# Sequence changes in a minibinder against a Listeria YdeI/OmpD-associated protein

The target is the bacteriocin-protection, YdeI or OmpD-associated protein of Listeria fleischmannii, or possibly one domain of it.

Target sequence: MGEFKTKNGTKKRRTGMNPYINESNLTREIYPLPDDIHVLLKNYDVLEAYKRRPDFQKNDYIGWIGRAKRKETREKRINQMLTELKEGNKYMNMDYTEK

Starting binder sequence: NQQQQLQNQIMALMQKMSDELYDKYRKMYIEILDAYDDSEQDEEAEENFEKMLRALIAEAKKALQQ

The two are predicted to dock like this:
């Protein structure tokens, strides 16, 4: 899937930050999607689940993972995100129901 | 477990909030997660984590009343 289809017709849009977040929907800092996380979303078959999350959740996950001070904490946060996307019923360990 | 119950209760309260209030409490919640991750994660840190979650719940309930 790596393709990012522009919603503005034929004009190619380069977000540079996170291709799955509509920047107009958020008023706060949008974090770049790290390449390793992008690959993991694809490899774990959760990219579509990630796309379906609200834009604030997409951004929160990336910001949260990026704030980890230790490598072990970063890996734990990545794995938690992947698991929550796979199962679909959690957001940051809180109950979540997809609309 | 009790921590899971507190976390689920926070989401249930936040889902009743306006967009602005939801954003405020979401940020506070994530700060609590960050503080625990940065701690020693010993028994004292576990108790503090639960205390902070309960405080957030109490504040969220008050916010929803007015």

All structures and effects on binding described here are computed, and none has been tested by experiment.

## 1. Position 10

The change to valine in place of binder Ile10 seems to help predicted binding. Both side chains rest against target Met94 from helix 1, so valine keeps the hydrophobic contact with one carbon fewer, although the contacts do not explain why it does better. This mutant replaces the starting binder as the reference, the best design so far, on which each new mutant is built and against which it is judged.

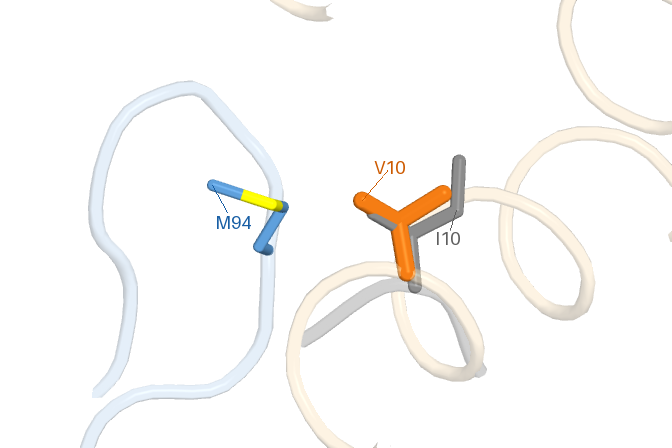
Valine in place of binder Ile10 beside target Met94, with the old side chain gray, the new one orange and the target blue. Throughout, dashed lines are the polar contacts of just the one model drawn; only those that persist from model to model count as bonds in the text.

## 2. Position 31

With alanine in place of Glu31, the binder's predicted affinity moves sharply downward. Neither residue holds a steady contact with the target, so the interface offers no direct explanation. Removing a negative charge from helix 2 may weaken longer-range attraction to the basic target surface nearby.

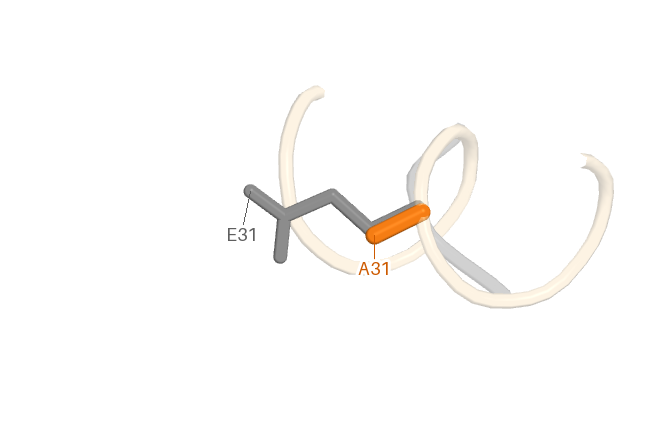
Alanine in place of binder Glu31, with no target residue close enough to draw.

## 3. Position 34

Proline in place of Asp34, within the binder's binding region, strongly disfavors predicted binding. The aspartate forms salt bridges with target Arg67 and Arg77, whereas the mutant cannot be placed reliably on the target. Proline removes the charge and also lacks the amide hydrogen needed for helical hydrogen bonding, so it probably distorts helix 2.

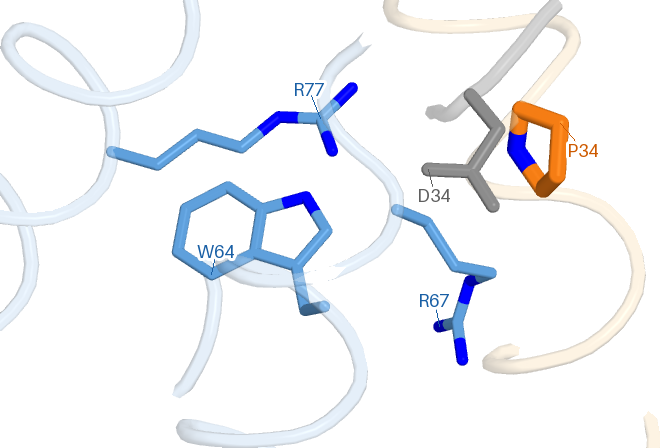
Proline in place of binder Asp34, with target Trp64, Arg67 and Arg77.

## 4. Positions 4 and 34

The double change to methionine in place of binder Gln4 and glutamate in place of Asp34 seems to hurt predicted binding badly. In the reference, Gln4 hydrogen-bonds to target Asn93 and Asp34 pairs with target Arg67 and Arg77. The mutant has no dependable bound structure. Methionine cannot reproduce the glutamine's hydrogen bonds, and glutamate holds its charge farther from the helix; either could be responsible.

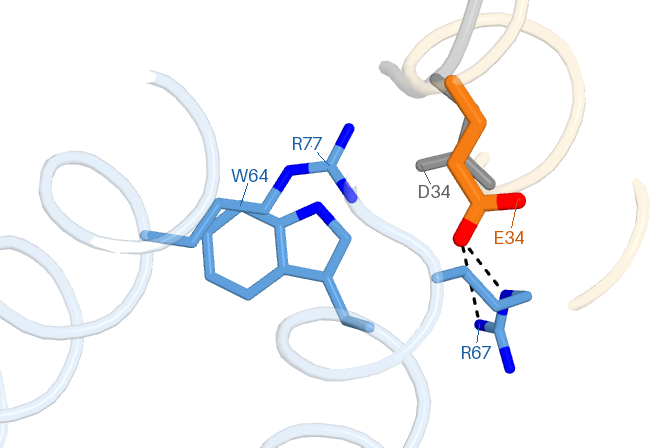
Glutamate in place of binder Asp34, with target Trp64, Arg67 and Arg77.

## 5. Position 37

With asparagine in place of Asp37, the binder's computed affinity drops steeply. The aspartate lies against target Thr73 and Arg77 and forms a salt bridge with the arginine, while the mutant's placement is uncertain. Asparagine is similar in shape but neutral, which suggests that this particular reference depends on the charge near the end of helix 2.

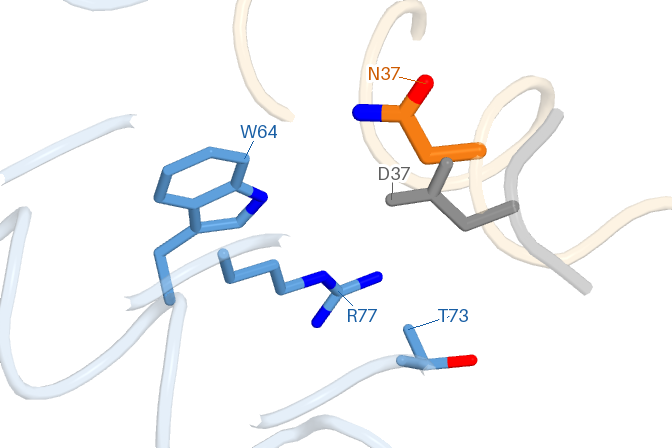
Asparagine in place of binder Asp37, with target Trp64, Thr73 and Arg77.

## 6. Positions 7 and 38

Valine in place of Gln7 and asparagine in place of Asp38, both on the binder's contact face, strongly disfavor modeled binding. Gln7 hydrogen-bonds to target Asn93, and Asp38 forms a salt bridge with target Lys69. No trustworthy complex emerges for the mutant. Valine has no polar side-chain group and asparagine no charge, so both interactions are presumably lost, at costs that cannot be separated.

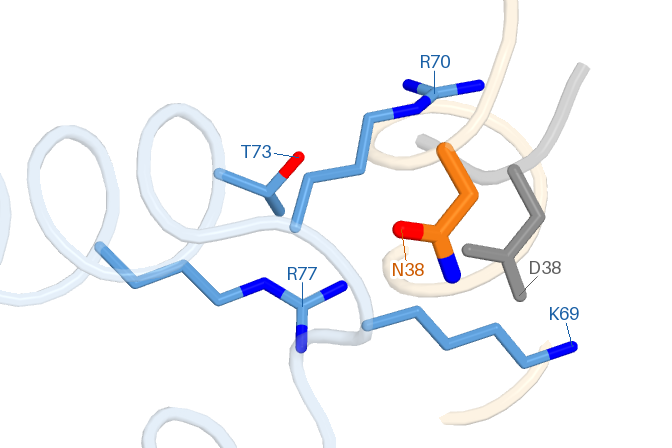
Asparagine in place of binder Asp38, with target Lys69, Arg70, Thr73 and Arg77.

## 7. Positions 11, 30 and 33

The change to phenylalanine in place of binder Met11, threonine in place of Ile30 and tryptophan in place of Leu33 seems to hurt predicted binding greatly. The original residues sit against target Met94, Asp60 and Met92, respectively. Bulkier aromatics and a smaller, polar threonine could upset this packing across both helices, but the modeled complex is too uncertain to show how.

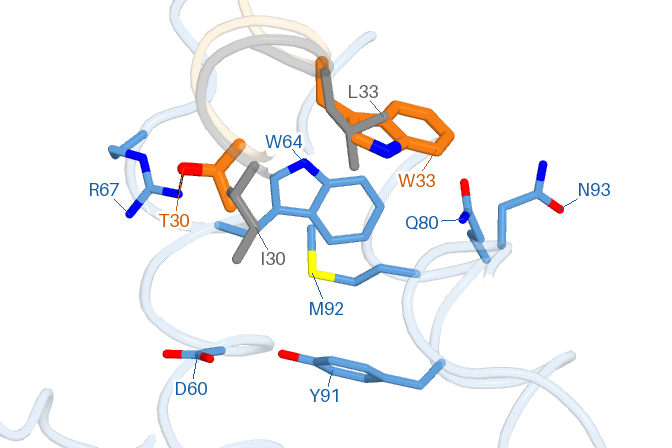
Tryptophan in place of binder Leu33 and threonine in place of Ile30, with target residues including Asp60, Trp64 and Met92.

## 8. Positions 26 and 33

With lysine in place of Arg26 and tryptophan in place of Leu33, the binder's expected affinity moves far downward. Lysine keeps the salt bridge to target Asp60 but loses the arginine's contact with target Phe56. Tryptophan leaves target Met92 for Trp64, Gln80 and Asn93. Binder Ile30, Asp37 and Asp38 lose packing while Met11 and Asp23 gain some, suggesting a shifted fit that cannot be assigned to either change alone.

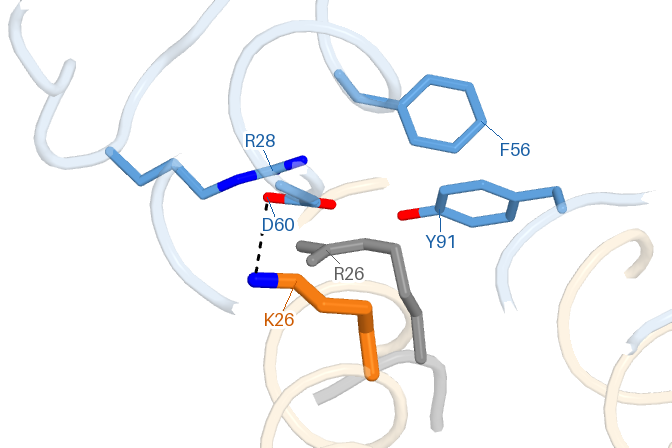
Lysine in place of binder Arg26, with target Arg28, Phe56, Asp60 and Tyr91.

## 9. Positions 27, 33 and 34

Histidine in place of Lys27, tyrosine in place of Leu33 and serine in place of Asp34, all in binder helix 2, strongly favor predicted binding. His27 lies against target Arg28 and hydrogen-bonds to it, where lysine had no steady partner; a largely neutral ring plausibly suits an arginine better than another positive charge does. Tyr33 keeps the leucine's contact with target Met92, extends to Trp64, Gln80 and Asn93, and hydrogen-bonds to Gln80, matching a surface that is partly hydrophobic and partly polar.

Ser34 gives up the aspartate's salt bridges and bonds to target Arg77 through its own backbone. Nearby, binder Asp37 gains a backbone hydrogen bond to target Lys76, and binder Asp38 trades its salt bridge with target Lys69 for a hydrogen bond to Thr73. The credit belongs to the combination, which becomes the reference.

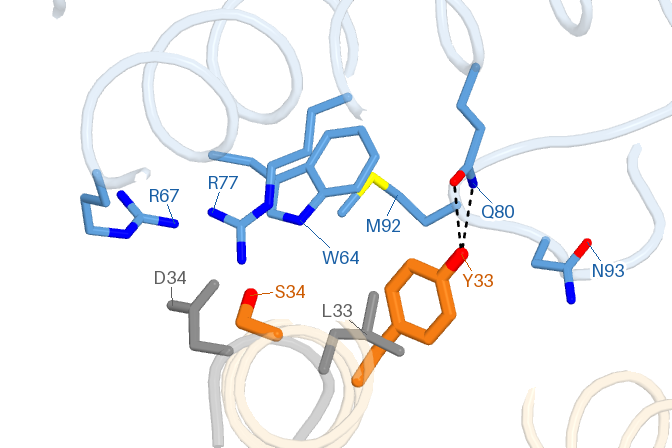
Tyrosine in place of binder Leu33 and serine in place of Asp34, with target residues including Trp64, Arg77, Gln80 and Met92.

## 10. Positions 23 and 27

The change to isoleucine in place of binder Asp23 and lysine in place of His27 seems to hurt computed binding severely. Both original residues hold target Arg28, Asp23 by a salt bridge and His27 by hydrogen bonding and packing. Neither replacement keeps a steady target contact, so releasing this arginine is the likely cost.

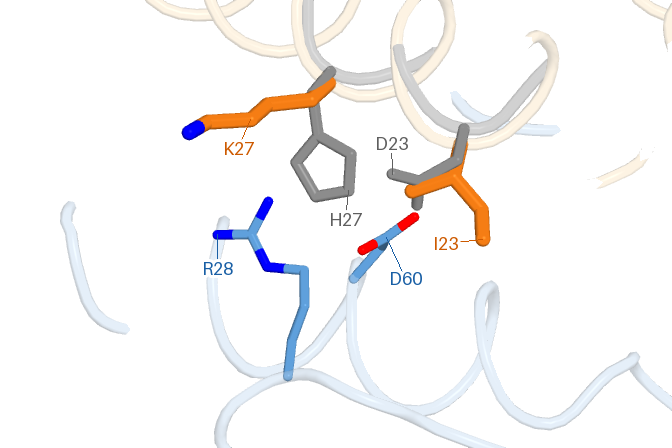
Lysine in place of binder His27 and isoleucine in place of Asp23, with target Arg28 and Asp60.

## 11. Positions 4, 23 and 26

With isoleucine in place of Gln4, glycine in place of Asp23 and tyrosine in place of Arg26, the binder's predicted affinity falls sharply. Ile4 loses the hydrogen bond to the backbone of target Asn93, and Gly23 only grazes target Arg28. Tyr26 gains a hydrogen bond to target Tyr91 but cannot form the salt bridge with Asp60. Lost charge pairing and glycine's poor helix propensity may both contribute.

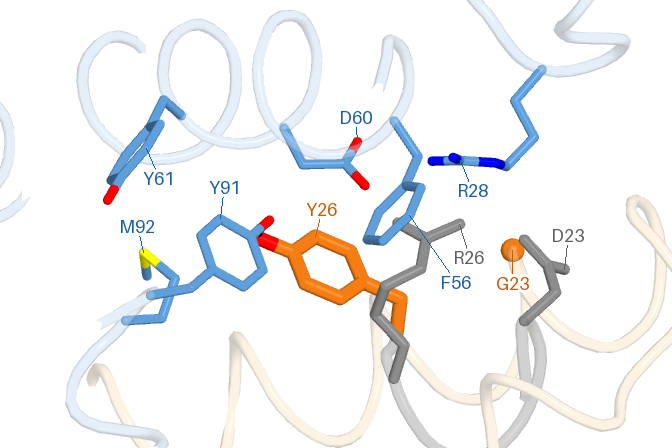
Tyrosine in place of binder Arg26 and glycine in place of Asp23, with target residues including Arg28, Asp60 and Tyr91.

## 12. Positions 8, 33 and 38

Aspartate in place of Asn8, arginine in place of Tyr33 and isoleucine in place of Asp38 on the binder heavily disfavor modeled binding. The original residues hydrogen-bond to target Asp95, Gln80 and Thr73, respectively, and the mutant finds no well-defined position. Plausibly, Asp8 repels target Asp95, Arg33 fills the aromatic site poorly, and Ile38 leaves a polar patch unpaired.

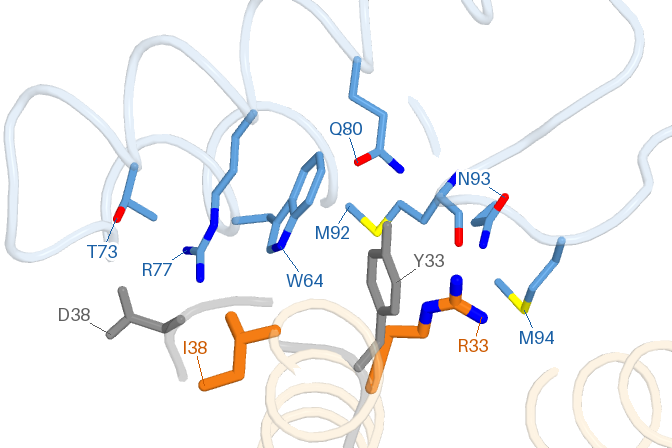
Arginine in place of binder Tyr33 and isoleucine in place of Asp38, with target residues including Trp64, Thr73 and Gln80.

## 13. Positions 23, 34 and 38

The change to glutamate in place of binder Asp23, methionine in place of Ser34 and tyrosine in place of Asp38 seems very harmful to predicted binding. Glu23 keeps the charge yet loses the salt bridge to target Arg28, suggesting that length matters here. Tyr38 merely brushes target Lys69, Thr73 and Arg77, without the hydrogen bond to Thr73. New packing of Met34 against target Trp64 and Arg67 apparently does not compensate.

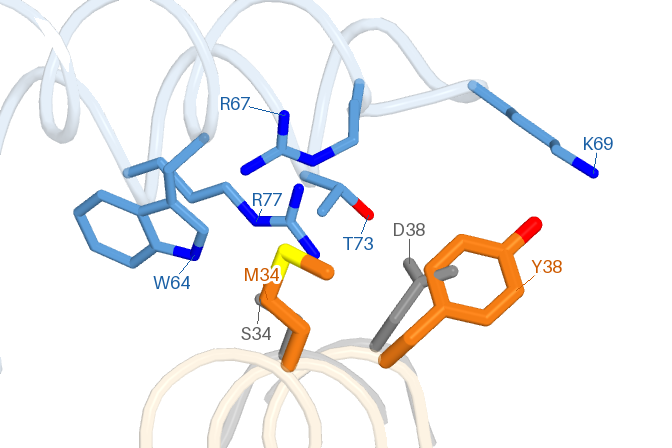
Tyrosine in place of binder Asp38 and methionine in place of Ser34, with target Trp64, Arg67, Lys69, Thr73 and Arg77.

## 14. Positions 7, 22 and 37

With methionine in place of Gln7, asparagine in place of Tyr22 and leucine in place of Asp37, the binder's computed affinity hardly moves. Met7 touches target Asn93 without the former hydrogen bond, and Asn22 loses the tyrosine's contact with target Phe56. Leu37 exchanges salt bridges with target Lys76 and Arg77 for packing against Trp64.

That packing, with new hydrogen bonds from binder Gln4 and His27 to target Lys90 and Asp60, may offset the losses. Asparagine at position 37 offered no comparable hydrophobic surface, though it was tried in a different reference. These changes are not kept.

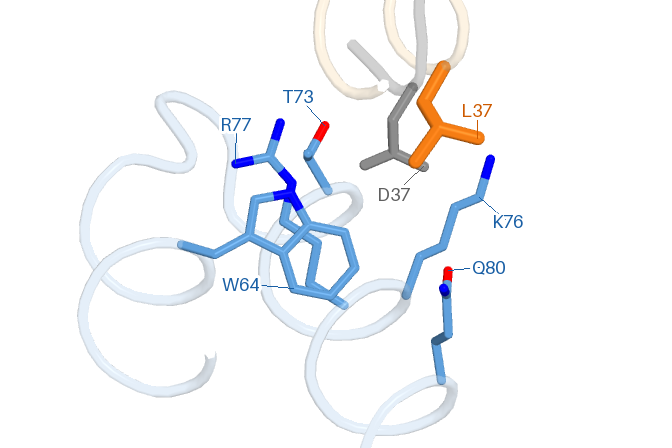
Leucine in place of binder Asp37, with target Trp64, Thr73, Lys76, Arg77 and Gln80.

## 15. Position 59

Alanine in place of Glu59, in binder helix 3, has an essentially neutral influence on predicted binding. Neither side chain engages the target steadily, which is consistent with the result, and the reference is unchanged.

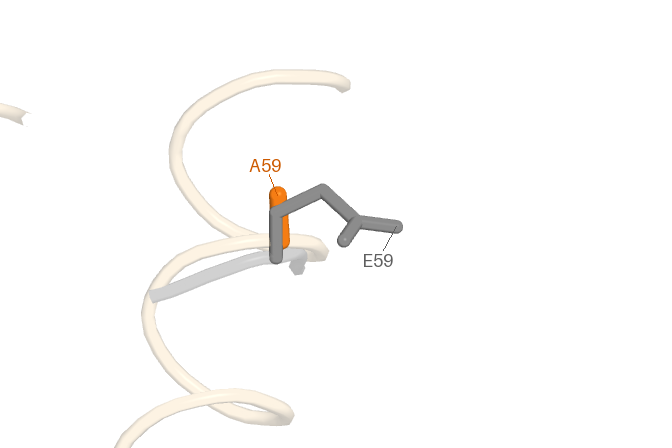
Alanine in place of binder Glu59, with no target residue near enough to show.

## 16. Positions 38 and 39

The change to glutamate in place of binder Asp38 and asparagine in place of Ser39 seems to help modeled binding. At the end of helix 2, Glu38 keeps the hydrogen bond to target Thr73, adds salt bridges with Arg70 and Arg77, and bonds to the target backbone at Lys69 and Arg70. In the adjoining loop, position 39 has no steady contact before or after, while binder Glu40 takes over from Asp37 in the salt bridge with target Lys76. Glutamate's longer reach is a plausible explanation, although this mutant does not isolate it. Both changes enter the reference.

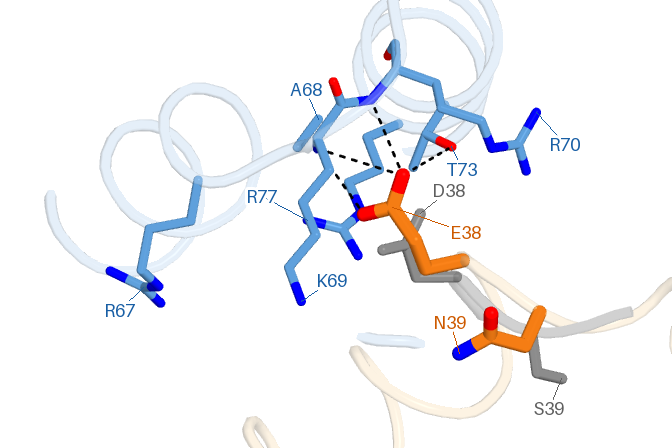
Glutamate in place of binder Asp38 and asparagine in place of Ser39, with target residues including Lys69, Arg70, Thr73 and Arg77.

## 17. Positions 8, 23 and 27

With lysine in place of Asn8, tyrosine in place of Asp23 and glutamine in place of His27, the binder's expected affinity moves steeply downward. Despite its complementary charge, Lys8 scarcely meets target Asp95, to which asparagine hydrogen-bonds, and helix 1 also loses contacts with target Asn93 and Met94. Tyr23 touches target Arg28 without a salt bridge, and Gln27 turns from that arginine to target Asp60. Loosening at both sites probably contributes.

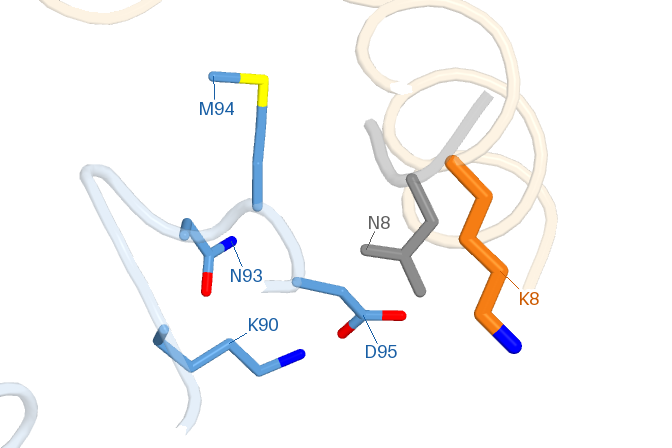
Lysine in place of binder Asn8, with target Lys90, Asn93, Met94 and Asp95.

## 18. Positions 34 and 38

Aspartate in place of both Ser34 and Glu38, restoring the binder's starting residues there, disfavors predicted binding. Asp34 regains salt bridges with target Arg67 and Arg77. Asp38 keeps most of the glutamate's contacts but loses target Arg77, and binder Tyr29 and Tyr33 lose packing against target Met92 and Asn93, respectively. Pairing with Arg77 from position 38 may therefore seat helix 2 better than pairing from position 34.

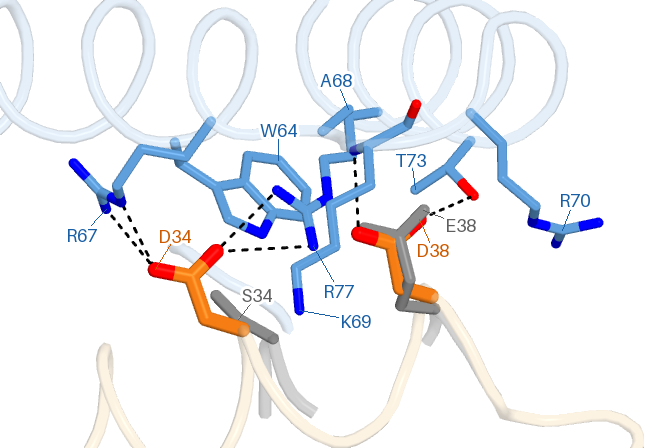
Aspartate in place of binder Glu38 and Ser34, with target residues including Arg67, Arg70 and Arg77.

## 19. Position 30

The change to tyrosine in place of binder Ile30 seems to hurt computed binding. Tyrosine keeps the contacts with target Asp60 and Met92, reaches Trp64 and Arg67, and hydrogen-bonds to the Trp64 backbone. Binder Glu31 and Asp37 also gain contacts. However, binder His27 loses its hydrogen bond to target Arg28, and binder Arg26 and Tyr29 lose packing against target Tyr91 and Met92. The larger ring appears to gain its contacts at its neighbors' expense.

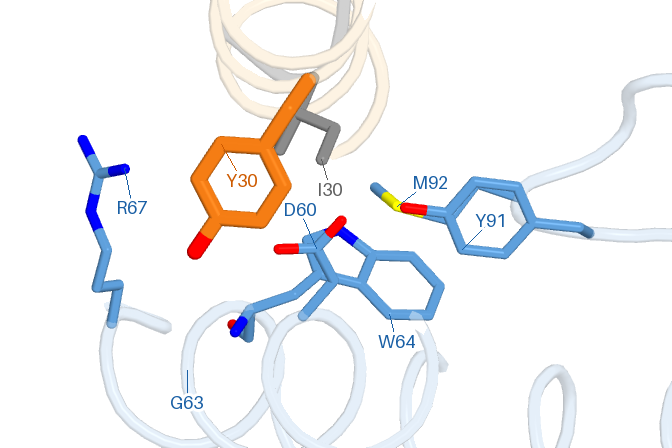
Tyrosine in place of binder Ile30, with target residues including Asp60, Trp64, Arg67 and Met92.

## Final design and target preferences

Mutant 16 is the best design overall, with predicted binding far better than at the start. It carries valine in place of Ile10, histidine in place of Lys27, tyrosine in place of Leu33, serine in place of Asp34, glutamate in place of Asp38 and asparagine in place of Ser39.

Final binder sequence: NQQQQLQNQVMALMQKMSDELYDKYRHMYIEIYSAYDENEQDEEAEENFEKMLRALIAEAKKALQQ

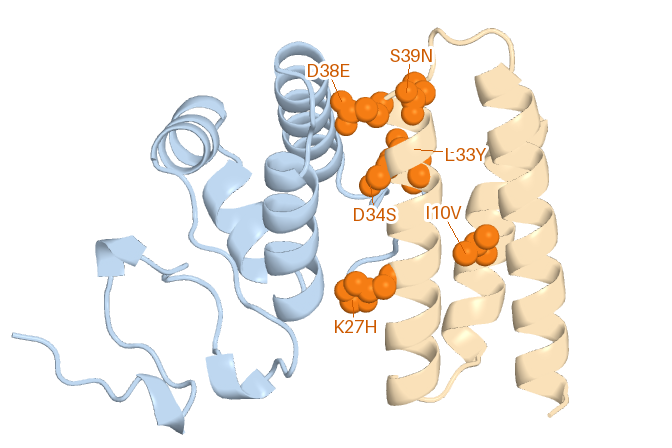
The final complex, with the target pale blue, the binder pale orange and side chains that differ from the start as orange spheres.

On binder helix 1, the predictions favor amide side chains at positions 4, 7 and 8 for hydrogen bonds to target Asn93 and Asp95, and hydrophobic ones at 10, 11 and 14 around target Met94. On helix 2, they favor Asp23 and His27 for target Arg28, Arg26 for target Asp60, and Tyr29 and Ile30 against target Met92. Farther along, they favor tyrosine at 33 for target Trp64 and Gln80, a small serine at 34, and acids at 37, 38 and 40 facing the target's basic patch of Arg70, Lys76 and Arg77, with glutamate preferred at 38. Many of these preferences rest on changes made together or on modeled contacts alone.

The predictions disfavor proline at binder position 34, tyrosine at 30, alanine at 31 and asparagine at 37, although leucine at 37 is tolerated in one combination. They also disfavor every combination tried that replaces Asp23 or Arg26 or puts tryptophan or arginine at 33. Added contacts are no guarantee of better predicted binding when they displace existing ones.